Biochemist: What is the target, and where does the binder sit?

Structural biologist: It is a DUF7674 domain-containing protein from Bacteroidota, possibly just one domain of it. The binder, a nanobody, is modelled with its CDR3 loop against a mostly helical surface of mixed polar and hydrophobic residues. All structures and binding effects here come from computation, not measurement.

Biochemist: The target sequence is: MKNKIYDIPKAARYLAFRIPTIKTEILKLSAMRNFAAILQSIINYQHEILSGHKVEQLKVSIQAIGRIYVKGNTHIRYLIRNLYLRAQAFYADRCTNTEWILIQSYVPQKIKLISINLNK

The starting nanobody, numbered sequentially rather than by an antibody scheme, is: QVQLQESGGGLVQAGGSLRLSCTASGRTFSRYSMGWFRQAPGKDREFVAAINRRGTSTDNAGSVKGRFTISRDNAKNTVYLQMNSLKPEDTAVYYCAANLIFRTRDRRLYAYWGQGTQVTVSS

The two are predicted to dock like this:
């Protein structure tokens, strides 16, 4: 009945599958149970793509974080809410209005509402 | 990823001063906000000070405000904690920590940590 809640190893395997460019780093950090570092690696990956203005390449990684937020344990959700979402909002001014609208279209609505509340 | 190494700890008399250093390996130091935390025996690790990536904004715990100053030198990949007017209650292991993007008081958000340096303040 209830979906299985993701712990750090399961979340990391999923993220490595969806973001193969940095999968080796994700899995190495998962072995150390360091989910904060996994998120920071993904944030850095996304910021490099954004610096190159290739925002369409962000879709899979943004959606993958969204799924992990929905399925993750309390620790994972805490870090996504308090590290990832705040980091994403903090860099919003690094893109054009058109790029920002496209990026927001990749974010699940449940997470958008949380981001709005964090930035009040 | 970044590796952090603290130095500069030691024994000092109350009222004295000490400067801690934390050197980062890697070319990406300037992308990290940095923090200092401390842990006394039997207590939780507590926030001391934090500094943003550029060194233009700092935050200090109330218990050390006016006495401790965090600073950084990105050319040397180093963050500092200048500790003045030391008190016995400042005795702890001091840790530096790195967090990508923004400075924070929340130790749970720091991804990378040094191994710590002991500061002992005697009466």
């Amino acid at each position: 009945m209830k979906n299985k809640i993701y712990d750090i190893p399961k979340a990391a395997r999923y993220l490595a599958f969806r973001i193969p460019t940095i999968k080796t780093e994700i899995l190495k950090l998962s072995a150390m149970r360091n989910f904060a570092a996994i998120l920071q690696s993904i944030i850095n990956y996304q910021h490099e793509i954004l610096s190159g203005h290739k925002v369409e390449q962000l879709k899979v990684s943004i959606q993958a974080i969204g799924r992990i937020y929905v399925k993750g344990n309390t620790h994972i959700r805490y870090l996504i809410r308090n590290l990832y979402l705040r980091a994403q909002a903090f860099y919003a001014d690094r893109c054009t209005n058109t790029e920002w609208i496209l990026i927001q279209s990749y974010v699940p609505q449940k997470i958008k509402l949380i981001s709005i509340n964090l930035n009040k | 990823q970044v590796q952090l190494q603290e130095s500069g700890g030691g024994l000092v008399q109350a009222g004295g001063s000490l400067r801690l250093s934390c050197t980062a390996s890697g070319r990406t130091f300037s992308r990290y906000s940095m923090g200092w935390f401390r842990q006394a025996p039997g207590k939780d690790r507590e926030f001391v000070a934090a500094i943003n990536r550029r060194g233009t904004s700092t935050d200090n715990a109330g218990s050390v405000k006016g006495r401790f100053t965090i600073s950084r030198d990105n050319a040397k990949n180093t963050v500092y904690l200048q500790m003045n007017s030391l008190k016995p209650e400042d005795t702890a292991v001091y840790y530096c920590a790195a967090n990508l993007i923004f400075r924070t008081r929340d130790r749970r958000l720091y991804a990378y940590w040094g191994q710590g340096t002991q500061v002992t303040v005697s009466s």

Each step makes a swap in the working design, the best nanobody so far. Suppose I say R108→E, in CDR3, impairs recognition of the target. True?

Structural biologist: Not true; predicted recognition holds about steady. R108 hydrogen-bonds to target Y78 and lies against it, whereas glutamate only grazes target A36, H75, Y78 and L79. The contacts don't explain why that loss costs so little. The working design keeps R108.

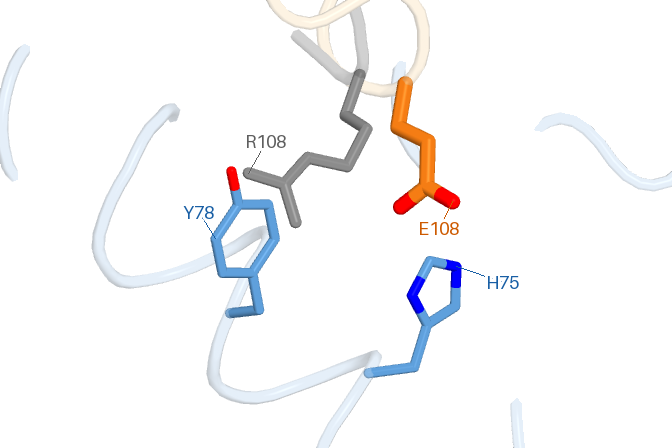
R108→E near target H75 and Y78, with the old side chain gray, the new one orange and target residues blue. The close-ups each come from a single predicted structure, whose polar contacts are dashed; some don't hold up in repeat predictions, and the text doesn't count them.

Biochemist: Is F102→W, also in CDR3, likely to strengthen binding?

Structural biologist: No, it probably weakens it. F102 rests against target L83 and R86, but with tryptophan the nanobody cannot be placed reliably. The larger ring may not fit, and F102 stays.

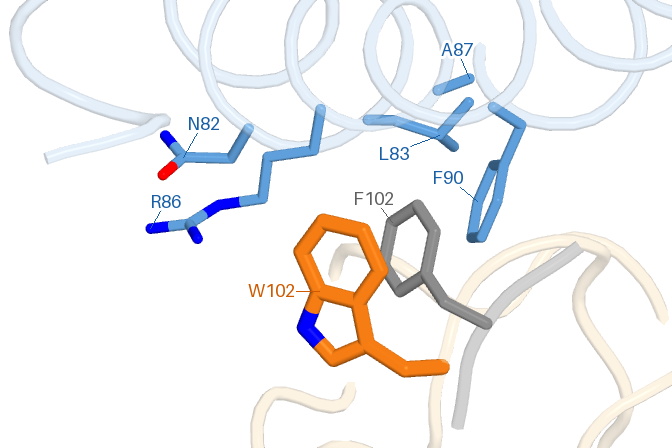
F102→W with target N82, L83, R86, A87 and F90.

Biochemist: What would you expect L100→N, in the same loop, to do to binding?

Structural biologist: Probably weaken it. L100 contacts target Q40 and I43, and its backbone hydrogen-bonds to Q40. Asparagine leaves the binding mode uncertain, perhaps because its amide is costly to bury beside I43. Leucine is retained.

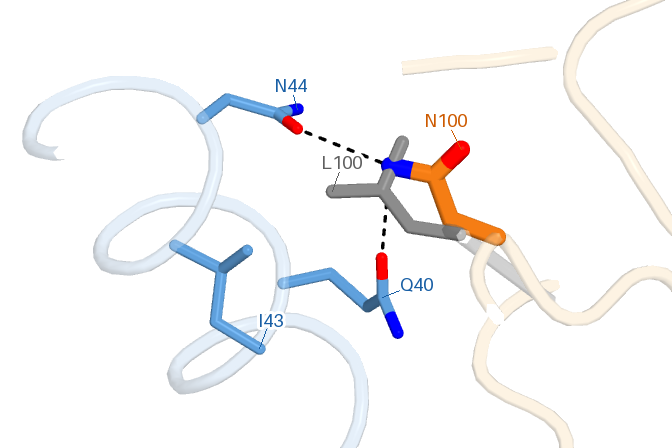
L100→N with target Q40, I43 and N44.

Biochemist: Does the neighbouring swap, I101→P, enhance binding?

Structural biologist: Yes, it is predicted to. I101 touches target A87, F90 and Y91. Proline keeps A87 and F90, while the bond from binder L100's backbone to target Q40 disappears. Those contacts don't explain a gain, but proline restricts the backbone and may favor the loop's bound shape. P101 joins the working design.

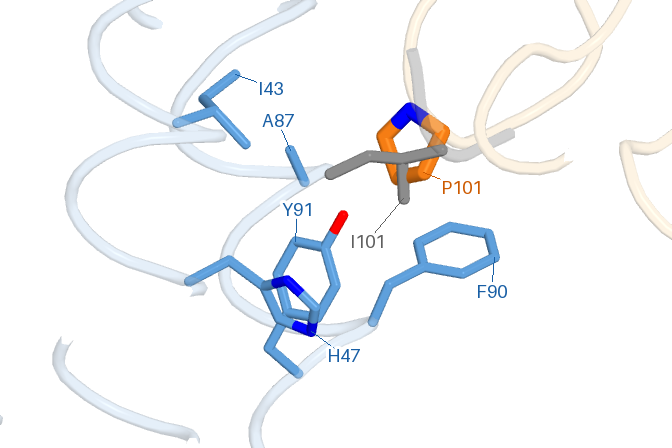
I101→P with target I43, H47, A87, F90 and Y91.

Biochemist: After R108→E on this new background, how well does the nanobody bind?

Structural biologist: Probably less well than before. Arginine's hold on target Y78 gives way to a hydrogen bond from glutamate to target H75. Binder R31 trades its salt bridge with target E48 for a hydrogen bond to H47, while binder R27 picks up E48. Binder Y112 gains contact with target Q40, but binder N99 loses its bond there, and binder F102 leaves target L83. This rearrangement may be why a previously neutral swap now hurts. R108 stays.

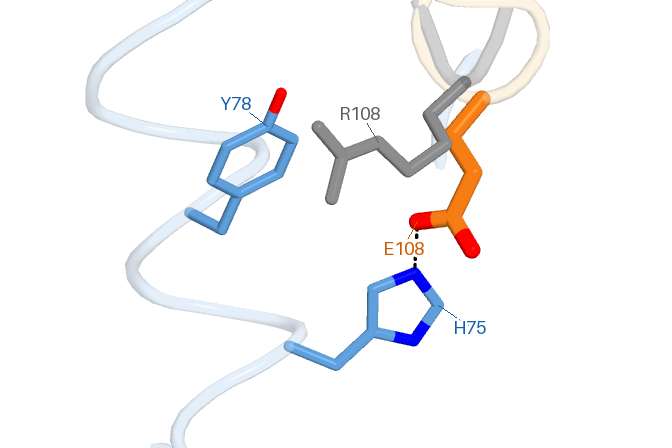
R108→E with target H75 and Y78.

Biochemist: R31→L, in CDR1, would impair recognition. True?

Structural biologist: True, and the predicted loss is large. Leucine cannot replace R31's salt bridge with target E48, and no dependable placement emerges. The charge pair may anchor CDR1, and the working design keeps it.

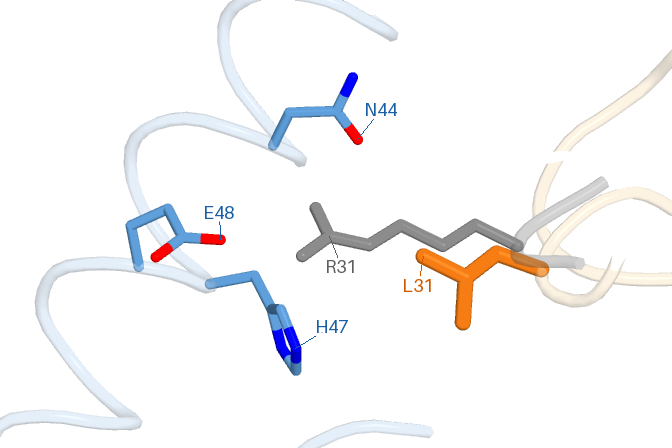
R31→L with target N44, H47 and E48.

Biochemist: Is N99→I, in CDR3, likely to strengthen binding?

Structural biologist: Yes, likely by a lot. N99 hydrogen-bonds to target Q40. Isoleucine instead settles against target L83, and binder L100 regains its backbone bond to Q40. The benefit plausibly comes from covering a hydrophobic side chain while Q40 still has a polar partner. I99 is carried forward.

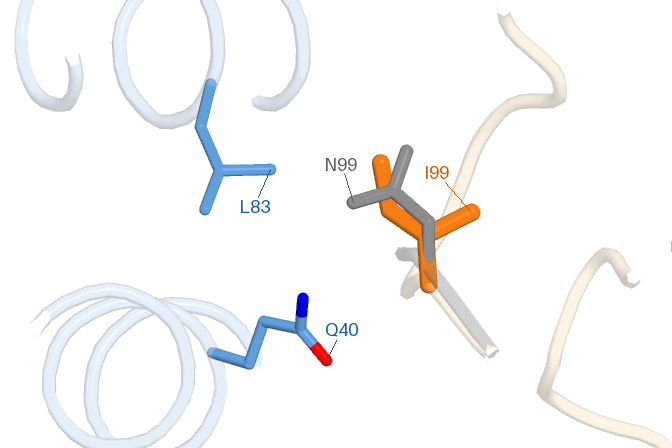
N99→I with target Q40 and L83.

Biochemist: What do you expect from Y32→D, in CDR1, if anything?

Structural biologist: Probably stronger binding. Y32 only brushes target Q40, and aspartate makes no lasting contact with the target, so direct contacts don't account for the gain. An indirect effect on loop shape is possible. D32 enters the working design.

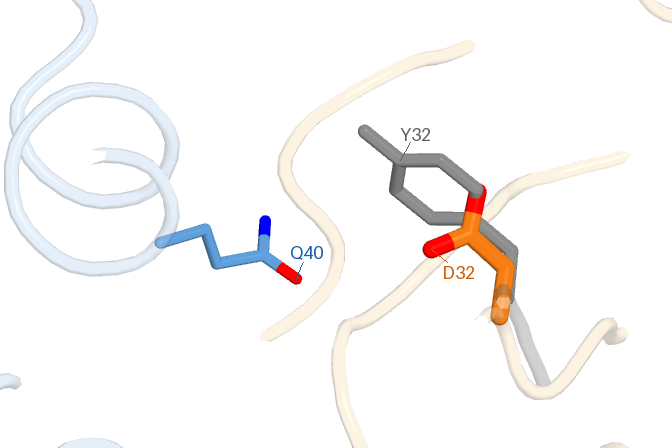
Y32→D with target Q40.

Biochemist: Does the L100→S variant enhance binding?

Structural biologist: No, modelled binding is essentially unaltered. Serine keeps the backbone bond to target Q40 but gives up leucine's packing against Q40, I43 and N44. Binder R31, F102 and A111 also lose contacts with target N44, F90 and A36, respectively. The backbone bond may matter more than the side chain, although asparagine's result on the starting design warns that not every polar residue will do. L100 stays.

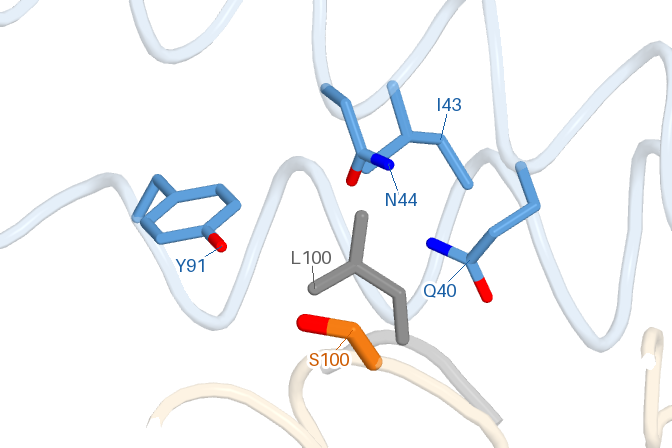
L100→S with target Q40, I43, N44 and Y91.

Biochemist: After R31→L in the current working design, how well does it bind?

Structural biologist: Probably far less well. Here R31 both hydrogen-bonds to target N44 and pairs with E48, while leucine finds no stable partner. The loss reaches CDR3, where L100, P101 and F102 part from target N44, Y91 and A87, respectively. That suggests R31 helps seat the wider interface, and it is kept.

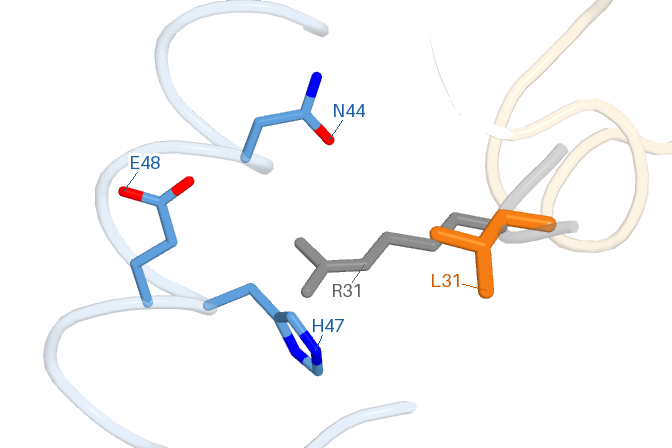
R31→L with target N44, H47 and E48.

Biochemist: Y112→W, at the end of CDR3, would impair recognition. True?

Structural biologist: Not true; recognition is expected to stay about level. Y112 lies against target A37. Tryptophan also reaches target L29 and M32, and binder D106 gains packing against target Y78. The broader contact brings no clear benefit, for reasons the contacts don't reveal, so Y112 remains.

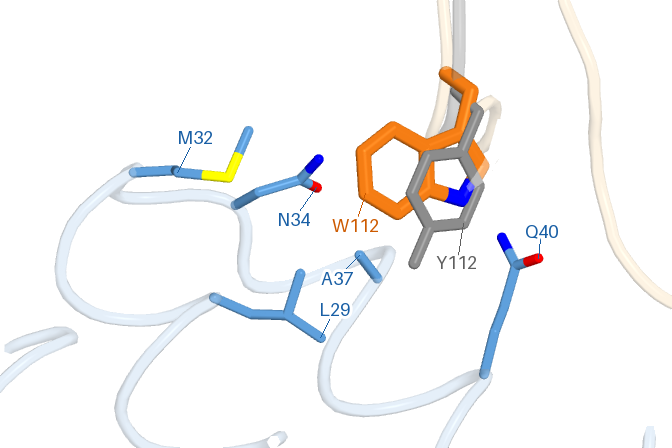
Y112→W with target L29, M32, N34, A37 and Q40.

Biochemist: Is F102→K likely to strengthen binding?

Structural biologist: No, it probably weakens it greatly. By this step F102 nestles among target L83, R86, A87 and F90. Lysine yields no trustworthy arrangement of the complex, perhaps because it brings a positive charge into a largely nonpolar patch beside R86. The swap is dropped.

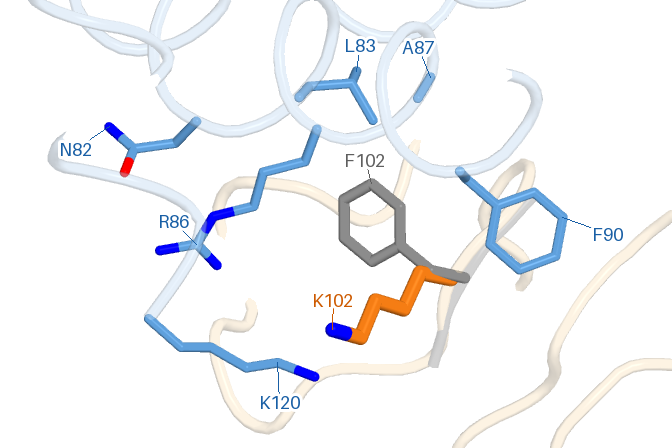
F102→K laid onto the earlier design's pose, with target N82, L83, R86, A87, F90 and K120.

Biochemist: And what would you expect of the opposite charge, F102→E?

Structural biologist: Probably much weaker binding. Glutamate could in principle pair with target R86, yet the model settles on no clear placement. With either charge disfavored, the ring's packing against that patch seems to be what counts. F102 stays.

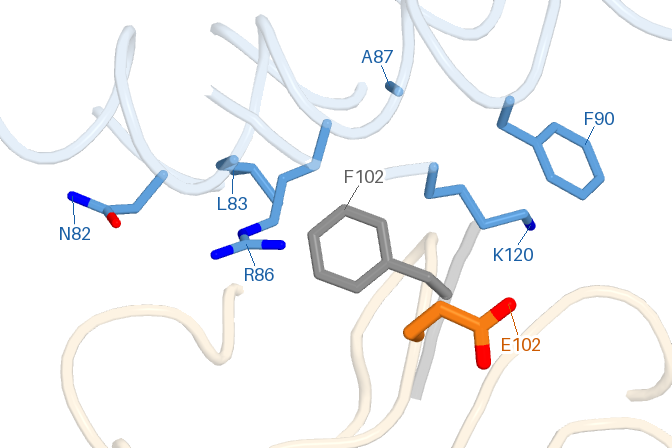
F102→E with target N82, L83, R86, A87, F90 and K120.

Biochemist: Does D106→W, in CDR3, enhance binding?

Structural biologist: No, it sharply reduces predicted binding. D106 hydrogen-bonds to target Y78, and with tryptophan the complex is too uncertain to assign contacts. Losing that bond, losing the charge or adding bulk could each be responsible, and this swap cannot separate them. D106 is retained.

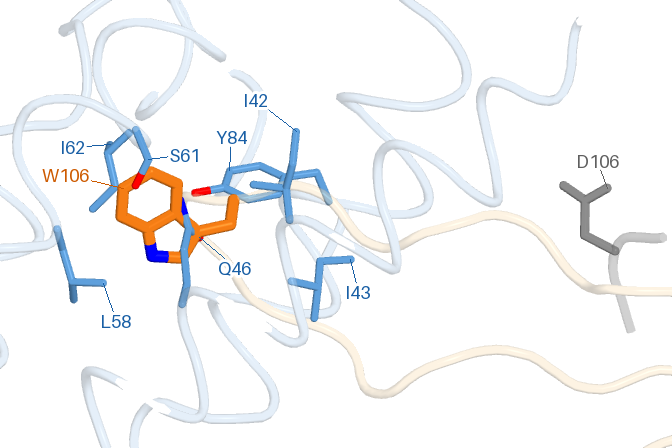
D106→W laid onto the earlier design's pose, with target I42, I43, Q46, L58, S61, I62 and Y84.

Biochemist: After R31→Y, how well does the nanobody bind?

Structural biologist: Probably much less well. Tyrosine can donate a hydrogen bond, but it replaces neither of arginine's links to target N44 and E48 and makes no persistent contact. Binder L100 also loses its backbone bond to target Q40 and its contact with N44. Binder R53 no longer sits near the like-charged target R94, but any relief appears insufficient. R31 stays.

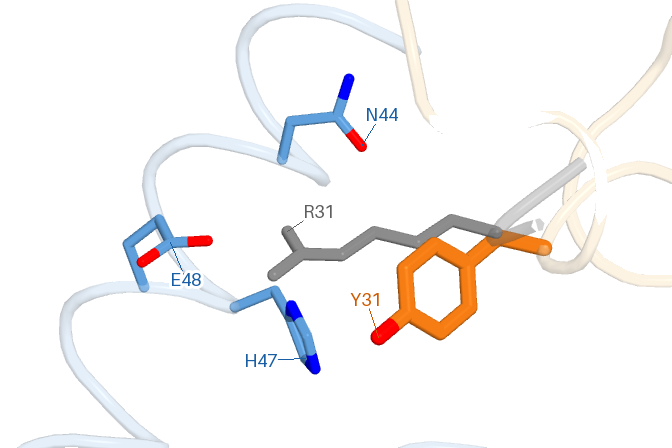
R31→Y with target N44, H47 and E48.

Biochemist: F102→L would impair recognition. True?

Structural biologist: True, severely so in the prediction. Leucine is hydrophobic too, yet it gives no reliable bound structure. Spanning target L83, R86, A87 and F90 seems to take the reach and flat face of a ring, so the working design keeps phenylalanine.

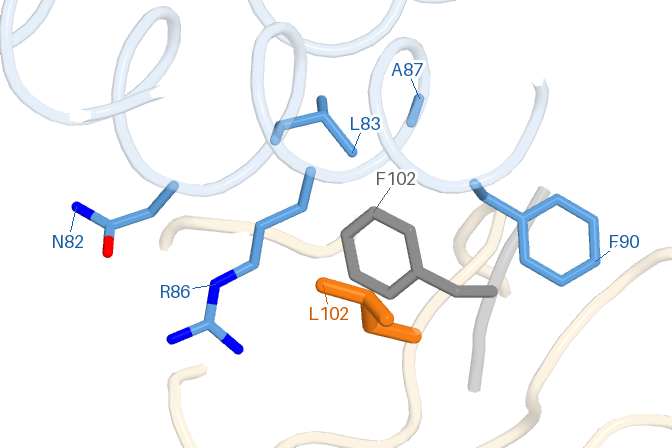
F102→L with target N82, L83, R86, A87 and F90.

Biochemist: Is F102→W likely to strengthen binding on the present background?

Structural biologist: No, it probably weakens it a great deal. As on the starting design, phenylalanine's defined packing gives way to an unresolved placement. Being aromatic is apparently not enough, and the patch from target L83 to F90 seems to select for size and shape as well. F102 remains.

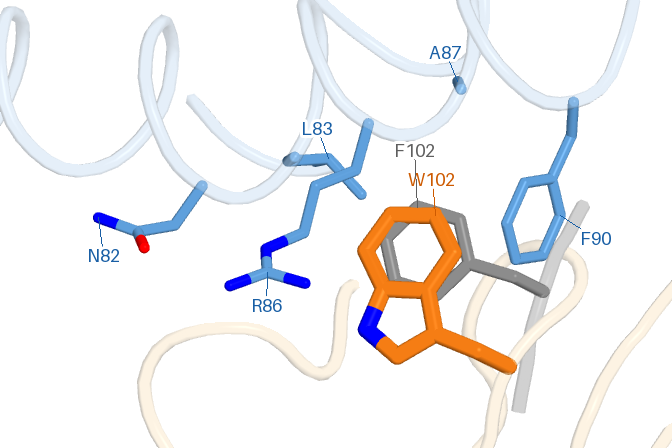
F102→W with target N82, L83, R86, A87 and F90.

Biochemist: Which design comes out best overall?

Structural biologist: The one carrying I101→P, N99→I and Y32→D. It is predicted to bind far better than the start, with a confidently modelled interface. Its sequence is: QVQLQESGGGLVQAGGSLRLSCTASGRTFSRDSMGWFRQAPGKDREFVAAINRRGTSTDNAGSVKGRFTISRDNAKNTVYLQMNSLKPEDTAVYYCAAILPFRTRDRRLYAYWGQGTQVTVSS

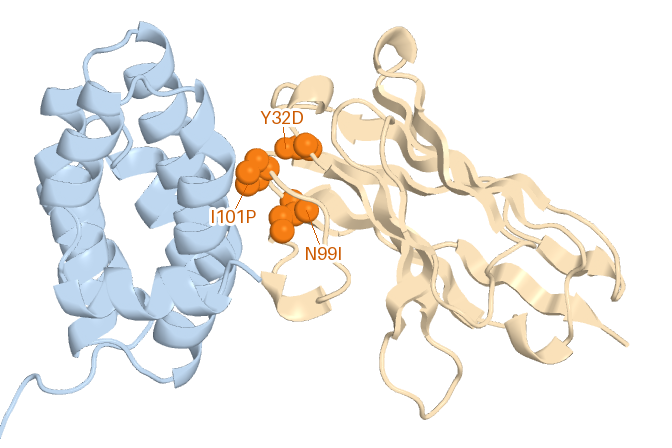
The whole final complex, with the target pale blue, the binder pale orange and the side chains that differ from the start as orange spheres.

Biochemist: So what does this target want from a binder?

Structural biologist: The predictions favor a hydrophobic stretch of CDR3 fitted to the target's helices: I99 against target L83, P101 against A87, F90 and Y91, and F102 among L83, R86, A87 and F90. Around it they favor polar anchors, with binder R31 reaching target N44 and E48, the backbone of binder L100 bonding to target Q40, and binder D106 and R108 holding target Y78. Aspartate is preferred to tyrosine at binder position 32, though it has no steady partner on the target.

There is some latitude at binder position 100, which accepts serine, and at 112, which accepts tryptophan, neither with a clear gain. The predictions argue against asparagine at 100, tryptophan at 106 and, once P101 is present, glutamate at 108. Most consistently, they favor keeping arginine at 31 over uncharged leucine or tyrosine, and phenylalanine at 102 over a charged, aliphatic or larger aromatic side chain.